Researcher: The target is a low-complexity protein from the uncultured archaeon A07HR60, with this sequence: MTQDDLSIPNSDEISPADIHPNANLSEASLRNANLSGADLRGADLQDANLTAADLRESLLTGADLSNADVEDADFTDAHLENADLPADFDTDR

The starting antibody Fv, numbered sequentially along its heavy (H:) and light (L:) chains, is: VH: QVQLVQSGAEVKKPGASVKVSCKASGYTDGFYYIHWVRQAPGQGLEWMGWINPEIGIANYAQKFQGRVTMTRDTSISTAYMELSRLRSDDTAVYYCARMIFDYDDGDLKVTVYWGQGTLVTVSS VL: DIQMTQSPSSLSASVGDRVTITCRASQSIRSSLNWYQQKPGKAPKLLIYAADNLESGVPSRFSGSGSGTDFTLTISSLQPEDFATYYCQQFLRAPNTFGQGTKVEIK

Structure prediction before any mutation:
């Protein structure tokens, strides 16, 4: 897992330094973000915009993604144990 | 290594509240939640909820919503579970547990430490 | 909520027997399942984590298998100290529900 490649192109308020365990990212604009390999364990992502975000191999254990928009987001090999997931989330995606 | 030491047994009347403490000694390396689990006499284990000790946010089983509060005091490494409006069927041993998730080189390792349990007896 | 159903609820077996306990989840939990042993008057003890990983210090006669919805705890040669109640617990999502337990009695 690597942190060197994080990018957050659609926010002036969130930078790669804000991506860490237990981060408060509620309502964050993370559209098209490269969060692959990111450590977001226990993060608050309620109502966040994660459309088309790259979350491959990320750590999302215990994260709260309630009401997050995850359309076209890539969760391949993400760790989702105890995550609060959006309604209709397919855990095999 | 972590040891979890819970507060002593309690006897309560119906309608009262009880607050059980769970103090950790030693250092925990890794991401963890503190769980509360109870066991009524002769019965199985019942999950009550957890608290994220870093940010103080808790998640409760629906059965206990409105009656349970889980908190922590990071300065003394202690978690608390308070159950209100007690009734006789709340008589149980109450356990705290730390469930630790470690993703060393992408492989999940789970470790669980348990407190010794706290008997709460609710008698009319 | 994910329901966890253990089978059997109890069993009696002789020393040396192979014992199999099953746990079924009401929906897929992938491999997010722990097995615990509990002896009378004691806190539970972790035996197997994440379906098939033996916890440190646990005898090799214990093993776990399964993924998805069907899981098995096996004791390859039952010993007198294995008299206990065994629980599965899923940890894929809250509430982290337990199975109802399987009491193992030694004949």
């Amino acid at each position: 897992m690597t942190q060197d490649d994080l990018s957050i192109p659609n926010s002036d308020e969130i930078s790669p330094a804000d991506i860490h365990p237990n981060a408060n990212l509620s309502e964050a604009s993370l559209r098209n973000a490269n969060l692959s390999g990111a450590d977001l364990r226990g993060a608050d992502l309620q109502d966040a915009n994660l459309t088309a975000a790259d979350l491959r191999e990320s750590l999302l254990t215990g994260a709260d993604l309630s009401n997050a928009d995850v359309e076209d987001a890539d969760f391949t090999d993400a760790h989702l144990e105890n995550a609060d997931l959006p309604a209709d989330f397919d855990t095999d995606r | 290594q972590v040891q979890l030491v819970q507060s002593g047994a309690e006897v309560k009347k119906p309608g009262a509240s009880v607050k059980v403490s769970c103090k950790a000694s030693g250092y925990t390396d890794g991401f963890y939640y503190i769980h509360w689990v109870r066991q009524a006499p002769g019965q199985g284990l019942e999950w009550m909820g957890w608290i994220n000790p870093e940010i103080g946010i808790a998640n409760y089983a629906q059965k206990f919503q409105g009656r349970v509060t889980m908190t922590r005091d990071t300065s003394i490494s202690t978690a608390y579970m308070e159950l209100s409006r007690l009734r006789s069927d709340d008589t149980a041993v109450y356990y705290c547990a730390r469930m630790i998730f470690d993703y060393d080189d992408g492989d999940l390792k789970v470790t669980v430490y348990w407190g010794q349990g706290t008997l709460v007896t609710v008698s009319s | 909520d994910i329901q966890m159903t253990q089978s059997p609820s109890s069993l009696s077996a002789s020393v040396g027997d192979r014992v199999t306990i099953t746990c079924r989840a009401s929906q897929s939990i992938r491999s997010s399942l722990n097995w615990y042993q509990q002896k009378p008057g004691k806190a539970p003890k972790l035996l197997i984590y994440a379906a098939d990983n033996l916890e440190s210090g646990v005898p090799s006669r214990f093993s776990g298998s399964g993924s998805g919805t069907d899981f098995t705890l096996t004791i390859s040669s039952l010993q007198p100290e294995d008299f206990a109640t065994y629980y599965c617990q899923q940890f894929l999502r809250a509430p982290n529900t337990f199975g109802q337990g399987t009491k193992v009695e030694i004949k």

Modeller: All structures and binding changes here are computational predictions, not experimental observations.

Researcher: What happens with H:Tyr33 to Leu?

Modeller: Predicted binding is much weaker. The tyrosine, in CDR-H1, lies against target Gly62 and hydrogen-bonds to its backbone. Leucine has no hydroxyl to make that bond, which may explain the loss, but the variant cannot be placed reliably, so its contacts are unknown.

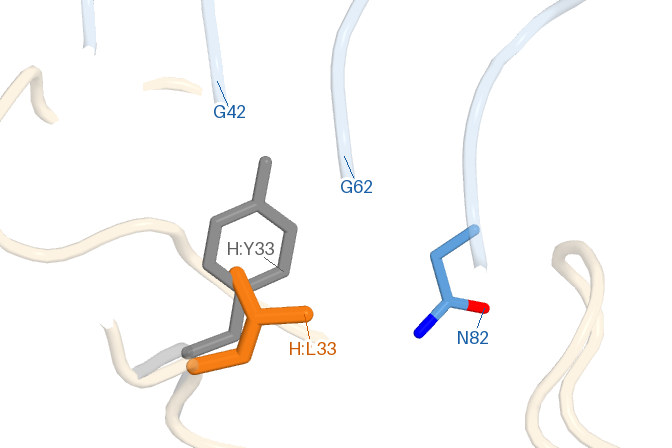
H:Tyr33 to Leu, overlaid on the earlier pose, with the old side chain gray, the new one orange and target Gly42, Gly62 and Asn82 blue. Each close-up shows one of several predicted models, with close polar atoms joined by dashes; a bond that most other predictions lack is treated as absent in the text.

Researcher: And L:Arg93 to Gln?

Modeller: Predicted affinity is about the same. Both side chains only graze target Asn82 from CDR-L3, so the positive charge seems to contribute little. The starting design remains the current lead.

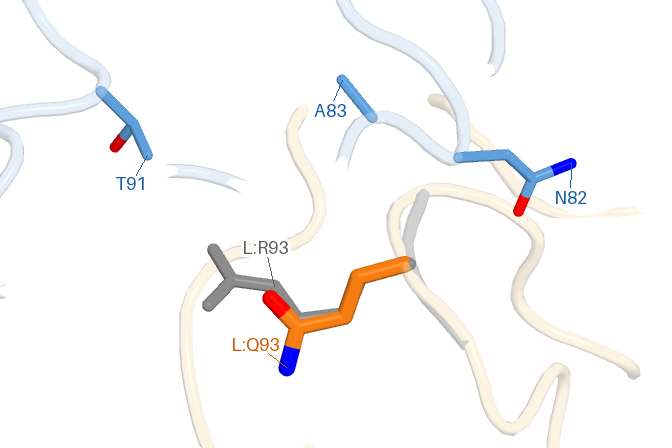
L:Arg93 to Gln, with target Asn82, Ala83 and Thr91.

Researcher: What about L:Phe91 to Trp, in the same loop?

Modeller: That is a predicted loss. Phenylalanine rests against target Glu81. The larger indole may not fit there, though the modelled pose is too uncertain to show it.

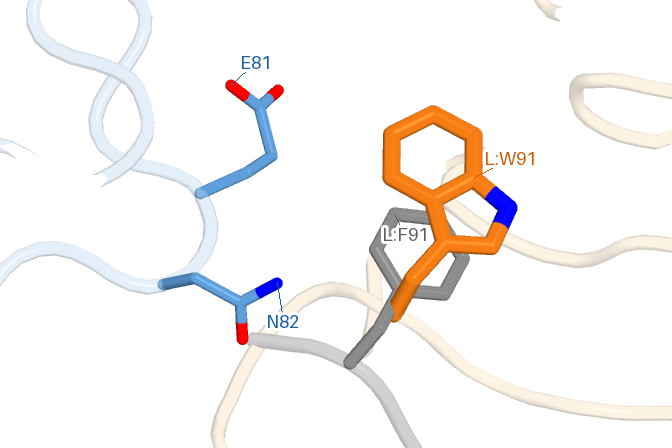
L:Phe91 to Trp, with target Glu81 and Asn82.

Researcher: How does H:Phe101 to Tyr fare?

Modeller: It is roughly level by the score. This CDR-H3 ring stays against target Thr61, and the residue gains a hydrogen bond to target Asn82 and another, through its backbone, to target Arg41. The H:Gly106 backbone also bonds to target His79, but H:Trp50 loses its packing with Asn82. These changes may cancel, and the mutation is not kept.

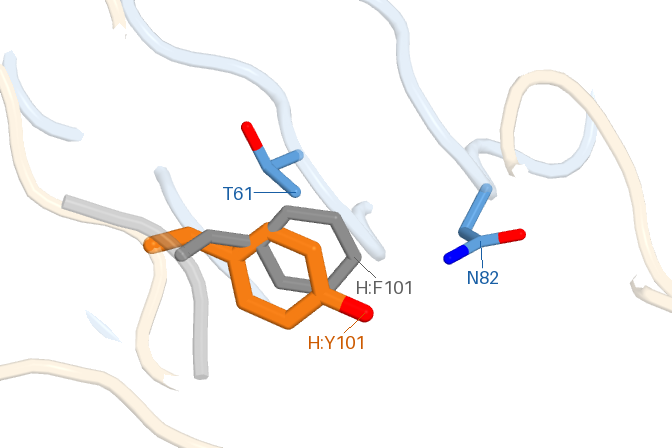
H:Phe101 to Tyr, with target Thr61 and Asn82.

Researcher: What does H:Ile57 to Arg do?

Modeller: Predicted affinity rises, and this variant becomes the current lead. Isoleucine at this CDR-H2 position makes no consistent contact, whereas arginine just reaches target Gly42, Ala43, Asp44 and Gly62. The bond from the H:Gly106 backbone to target His79 appears here too. A long, positive side chain plausibly suits this acidic target, although such light contacts leave the reason uncertain.

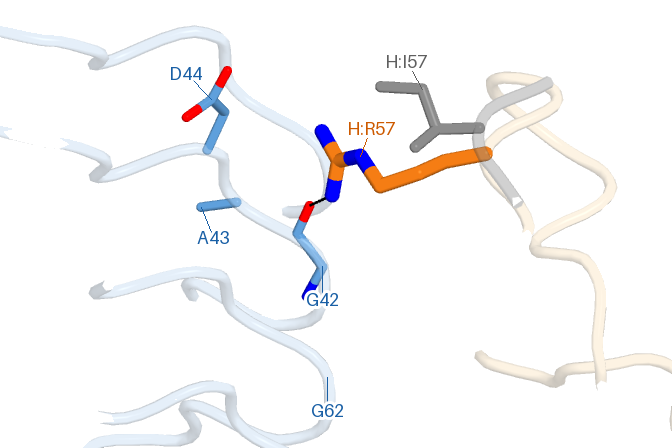
H:Ile57 to Arg, with target Gly42, Ala43, Asp44 and Gly62.

Researcher: And H:Tyr103 to Gln?

Modeller: The variant is inferior to the current lead by the score. This CDR-H3 tyrosine lies across target Arg41, Leu59 and His79 and hydrogen-bonds to target Thr61 and Glu81. Glutamine keeps only the Leu59 contact, and the H:Gly106 bond to His79 also goes. Apparently nothing in this variant makes up for those losses.

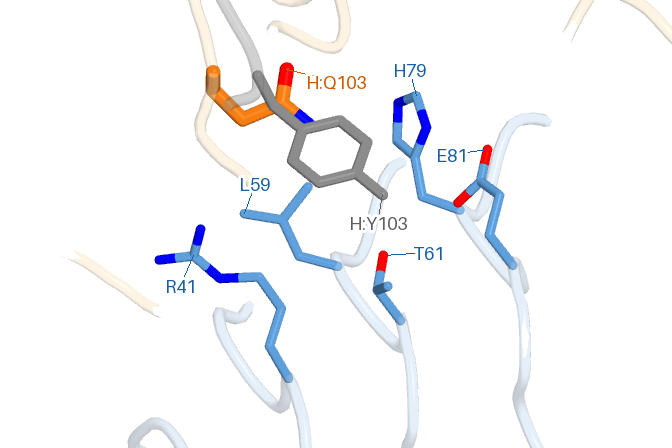
H:Tyr103 to Gln, with target Arg41, Leu59, Thr61, His79 and Glu81.

Researcher: What comes of H:Phe31 to Leu?

Modeller: Predicted binding is weaker. The CDR-H1 phenylalanine covers target Arg41 and Gly42, while leucine touches Arg41 and Thr61. Elsewhere, H:Trp50 loses its packing with target Asn82, H:Glu54 its packing with target Asn22, and L:Phe91 a backbone hydrogen bond to Asn82. The flat ring may help seat the wider interface.

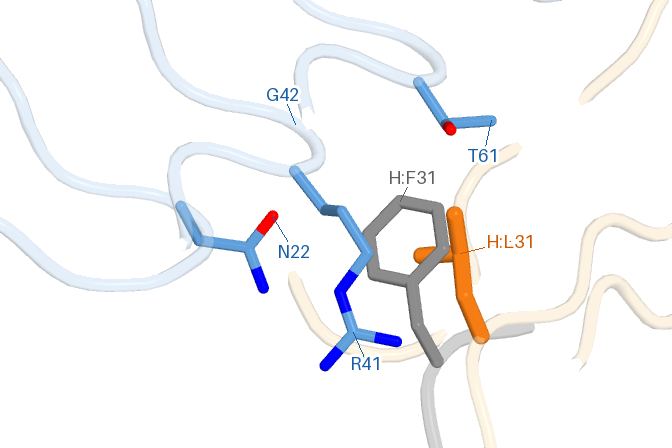
H:Phe31 to Leu, with target Asn22, Arg41, Gly42 and Thr61.

Researcher: How about H:Trp50 to Tyr?

Modeller: There is no clear predicted gain or loss. Either ring sits against target Asn82 from CDR-H2, so the smaller aromatic seems adequate, even though the L:Phe91 backbone bond to Asn82 disappears. The current lead keeps tryptophan.

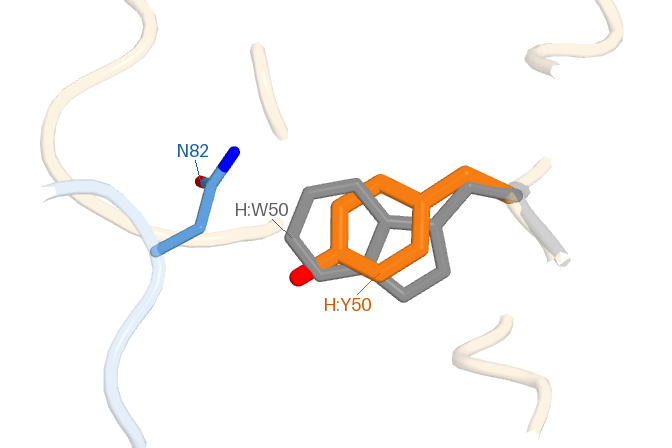
H:Trp50 to Tyr, with target Asn82.

Researcher: And H:Asn52 to Ser, in the same loop?

Modeller: Predicted affinity falls sharply. Asparagine hydrogen-bonds to target Asn22, which serine hardly reaches. Serine is polar too, but is probably too short to replace the amide.

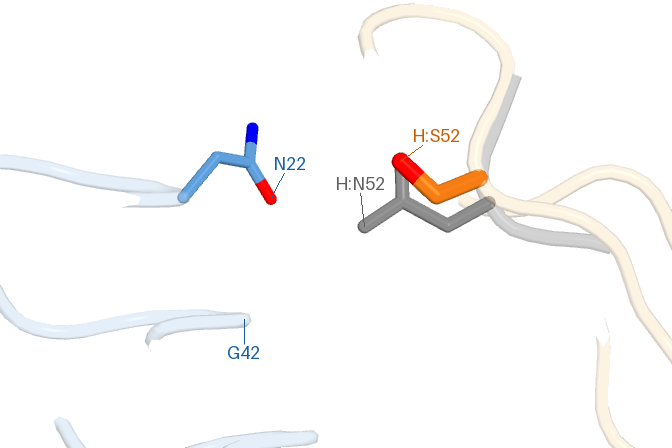
H:Asn52 to Ser, with target Asn22 and Gly42.

Researcher: What happens with H:Phe31 to Met?

Modeller: It gives a predicted loss. Methionine keeps the contact with target Arg41 but not Gly42. H:Tyr33 gains a bond to the backbone of target Thr61, while the L:Phe91 backbone loses its bond to target Asn82. Both leucine and methionine give up Gly42, suggesting that an aromatic face fits better over a glycine, where the backbone lies exposed.

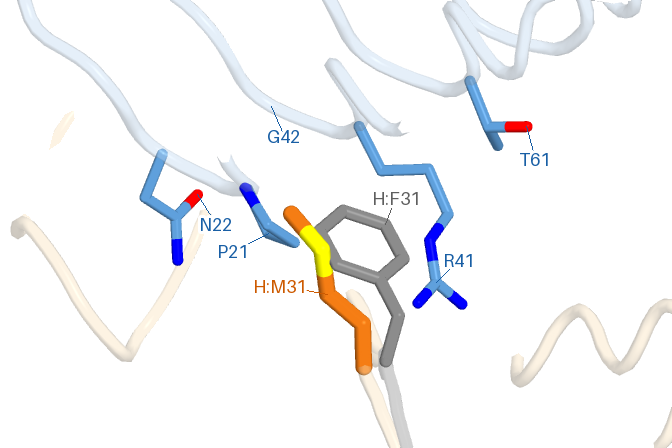
H:Phe31 to Met, with target Pro21, Asn22, Arg41, Gly42 and Thr61.

Researcher: What does H:Tyr33 to Leu do on the current lead?

Modeller: Predicted binding is much stronger, making this the new current lead. The tyrosine's bond to the target Gly62 backbone goes, and leucine settles against target Asn82. H:Trp50 gains a hydrogen bond to Asn82, H:Arg57 forms a salt bridge with target Asp84, and H:Asn59 hydrogen-bonds to that same aspartate.

The same mutation is a large predicted loss in the starting design, and the only difference in background is H:Arg57. The smaller leucine may let the arginine reach Asp84, whereas isoleucine could offer no salt bridge in return for the lost tyrosine bond.

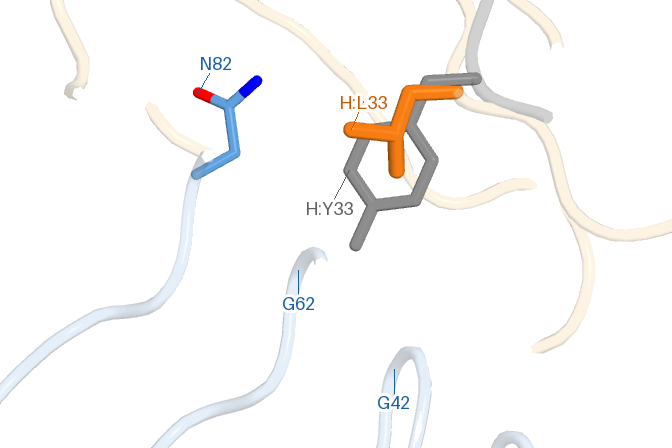
H:Tyr33 to Leu, with target Gly42, Gly62 and Asn82.

Researcher: How does H:Tyr103 to Thr fare?

Modeller: Predicted affinity hardly moves, so tyrosine stays. Threonine loses the packing with target Arg41 and the bonds to target Thr61 and Glu81, and only brushes target Leu59 and His79. H:Leu108 gains a contact with Glu81, which may compensate, but the contacts do not fully explain the result. Both the replacement and the background differ from the glutamine variant, so either could account for the tolerance.

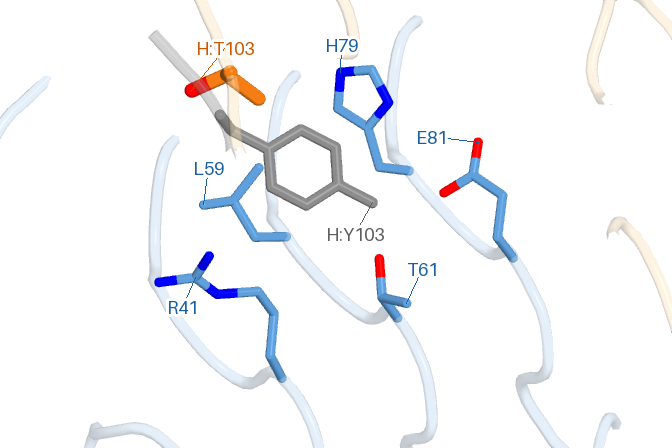
H:Tyr103 to Thr, with target Arg41, Leu59, Thr61, His79 and Glu81.

Researcher: And L:Leu92 to Lys?

Modeller: By the score it is about even with the current lead, and it is not carried forward. Lysine trades packing against target Glu81 for a hydrogen bond to the backbone of target Thr91. The main-chain bond between this CDR-L3 residue and target Asn82 survives with either side chain.

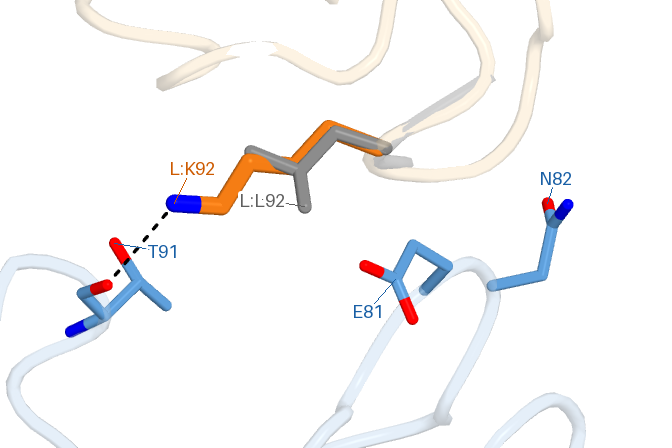
L:Leu92 to Lys, with target Glu81, Asn82 and Thr91.

Researcher: What about L:Ser32 to His?

Modeller: Predicted affinity falls. The CDR-L1 serine scarcely meets target Glu81, whereas histidine presses against it and hydrogen-bonds to it. However, L:Leu92 loses its own Glu81 contact, and H:Gly106 its bond to target His79. The bulkier residue may displace more than it adds.

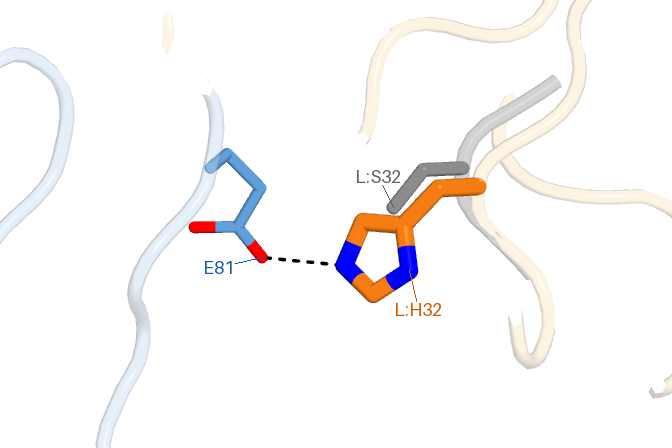
L:Ser32 to His, with target Glu81.

Researcher: What comes of L:Asn96 to Lys?

Modeller: It is a large predicted loss. Both residues hydrogen-bond to target Asn82 from CDR-L3, but with lysine the binder shifts on the target. The L:Phe91 backbone bond to Asn82 and the L:Leu92 contact with target Glu81 are lost. Accommodating a longer, charged side chain probably disturbs the loop's fit.

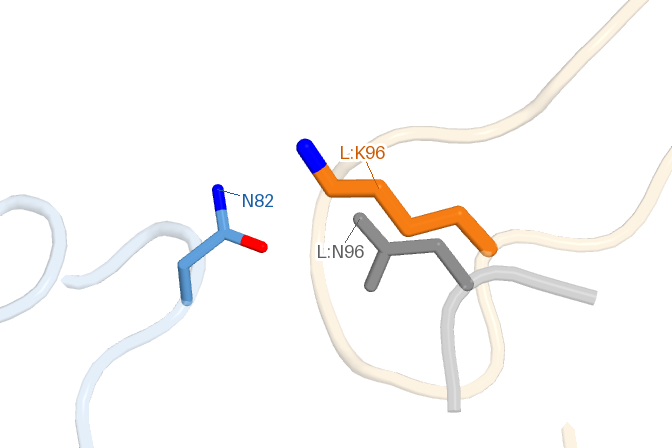
L:Asn96 to Lys, with target Asn82.

Researcher: Which design is best overall?

Modeller: The one carrying H:Ile57 to Arg and H:Tyr33 to Leu. It is far superior to the start by the score, and its interface is predicted with confidence. Its sequence is: VH: QVQLVQSGAEVKKPGASVKVSCKASGYTDGFYLIHWVRQAPGQGLEWMGWINPEIGRANYAQKFQGRVTMTRDTSISTAYMELSRLRSDDTAVYYCARMIFDYDDGDLKVTVYWGQGTLVTVSS VL: DIQMTQSPSSLSASVGDRVTITCRASQSIRSSLNWYQQKPGKAPKLLIYAADNLESGVPSRFSGSGSGTDFTLTISSLQPEDFATYYCQQFLRAPNTFGQGTKVEIK

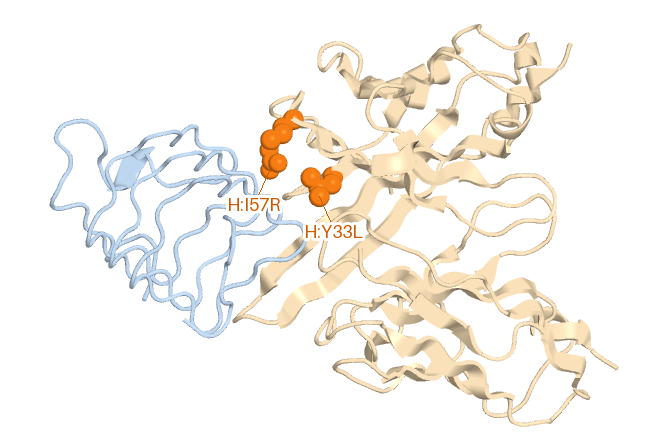
The final complex, with the target pale blue, the binder pale orange and the mutated side chains, H:Leu33 and H:Arg57, as orange spheres.

Researcher: What does this target want from a binder?

Modeller: The predictions favor a close fit around the target loop bearing Glu81, Asn82 and Asp84. Asn82 is held by H:Leu33, an aromatic at H:50, the compact amide of L:Asn96 and the backbones of L:Phe91 and L:Leu92. Asp84 pairs with H:Asn59 and the positive H:Arg57, which also contacts target Asp64 and bonds to the target Gly62 backbone. Leucine at H:33 is favored only alongside that arginine.

Elsewhere, they favor asparagine at H:52 to reach target Asn22, and phenylalanine at H:31 over target Arg41 and Gly42. Either phenylalanine or tyrosine serves at H:101. H:Tyr103 makes broad contacts, though threonine is tolerated in the final background, and the side chains at L:92 and L:93 allow some change.

The predictions argue against serine at H:52, leucine or methionine at H:31, and glutamine at H:103, at least alongside H:Tyr33. They also disfavor the larger residues tried at L:32, L:91 and L:96, even where the new side chain makes a hydrogen bond of its own.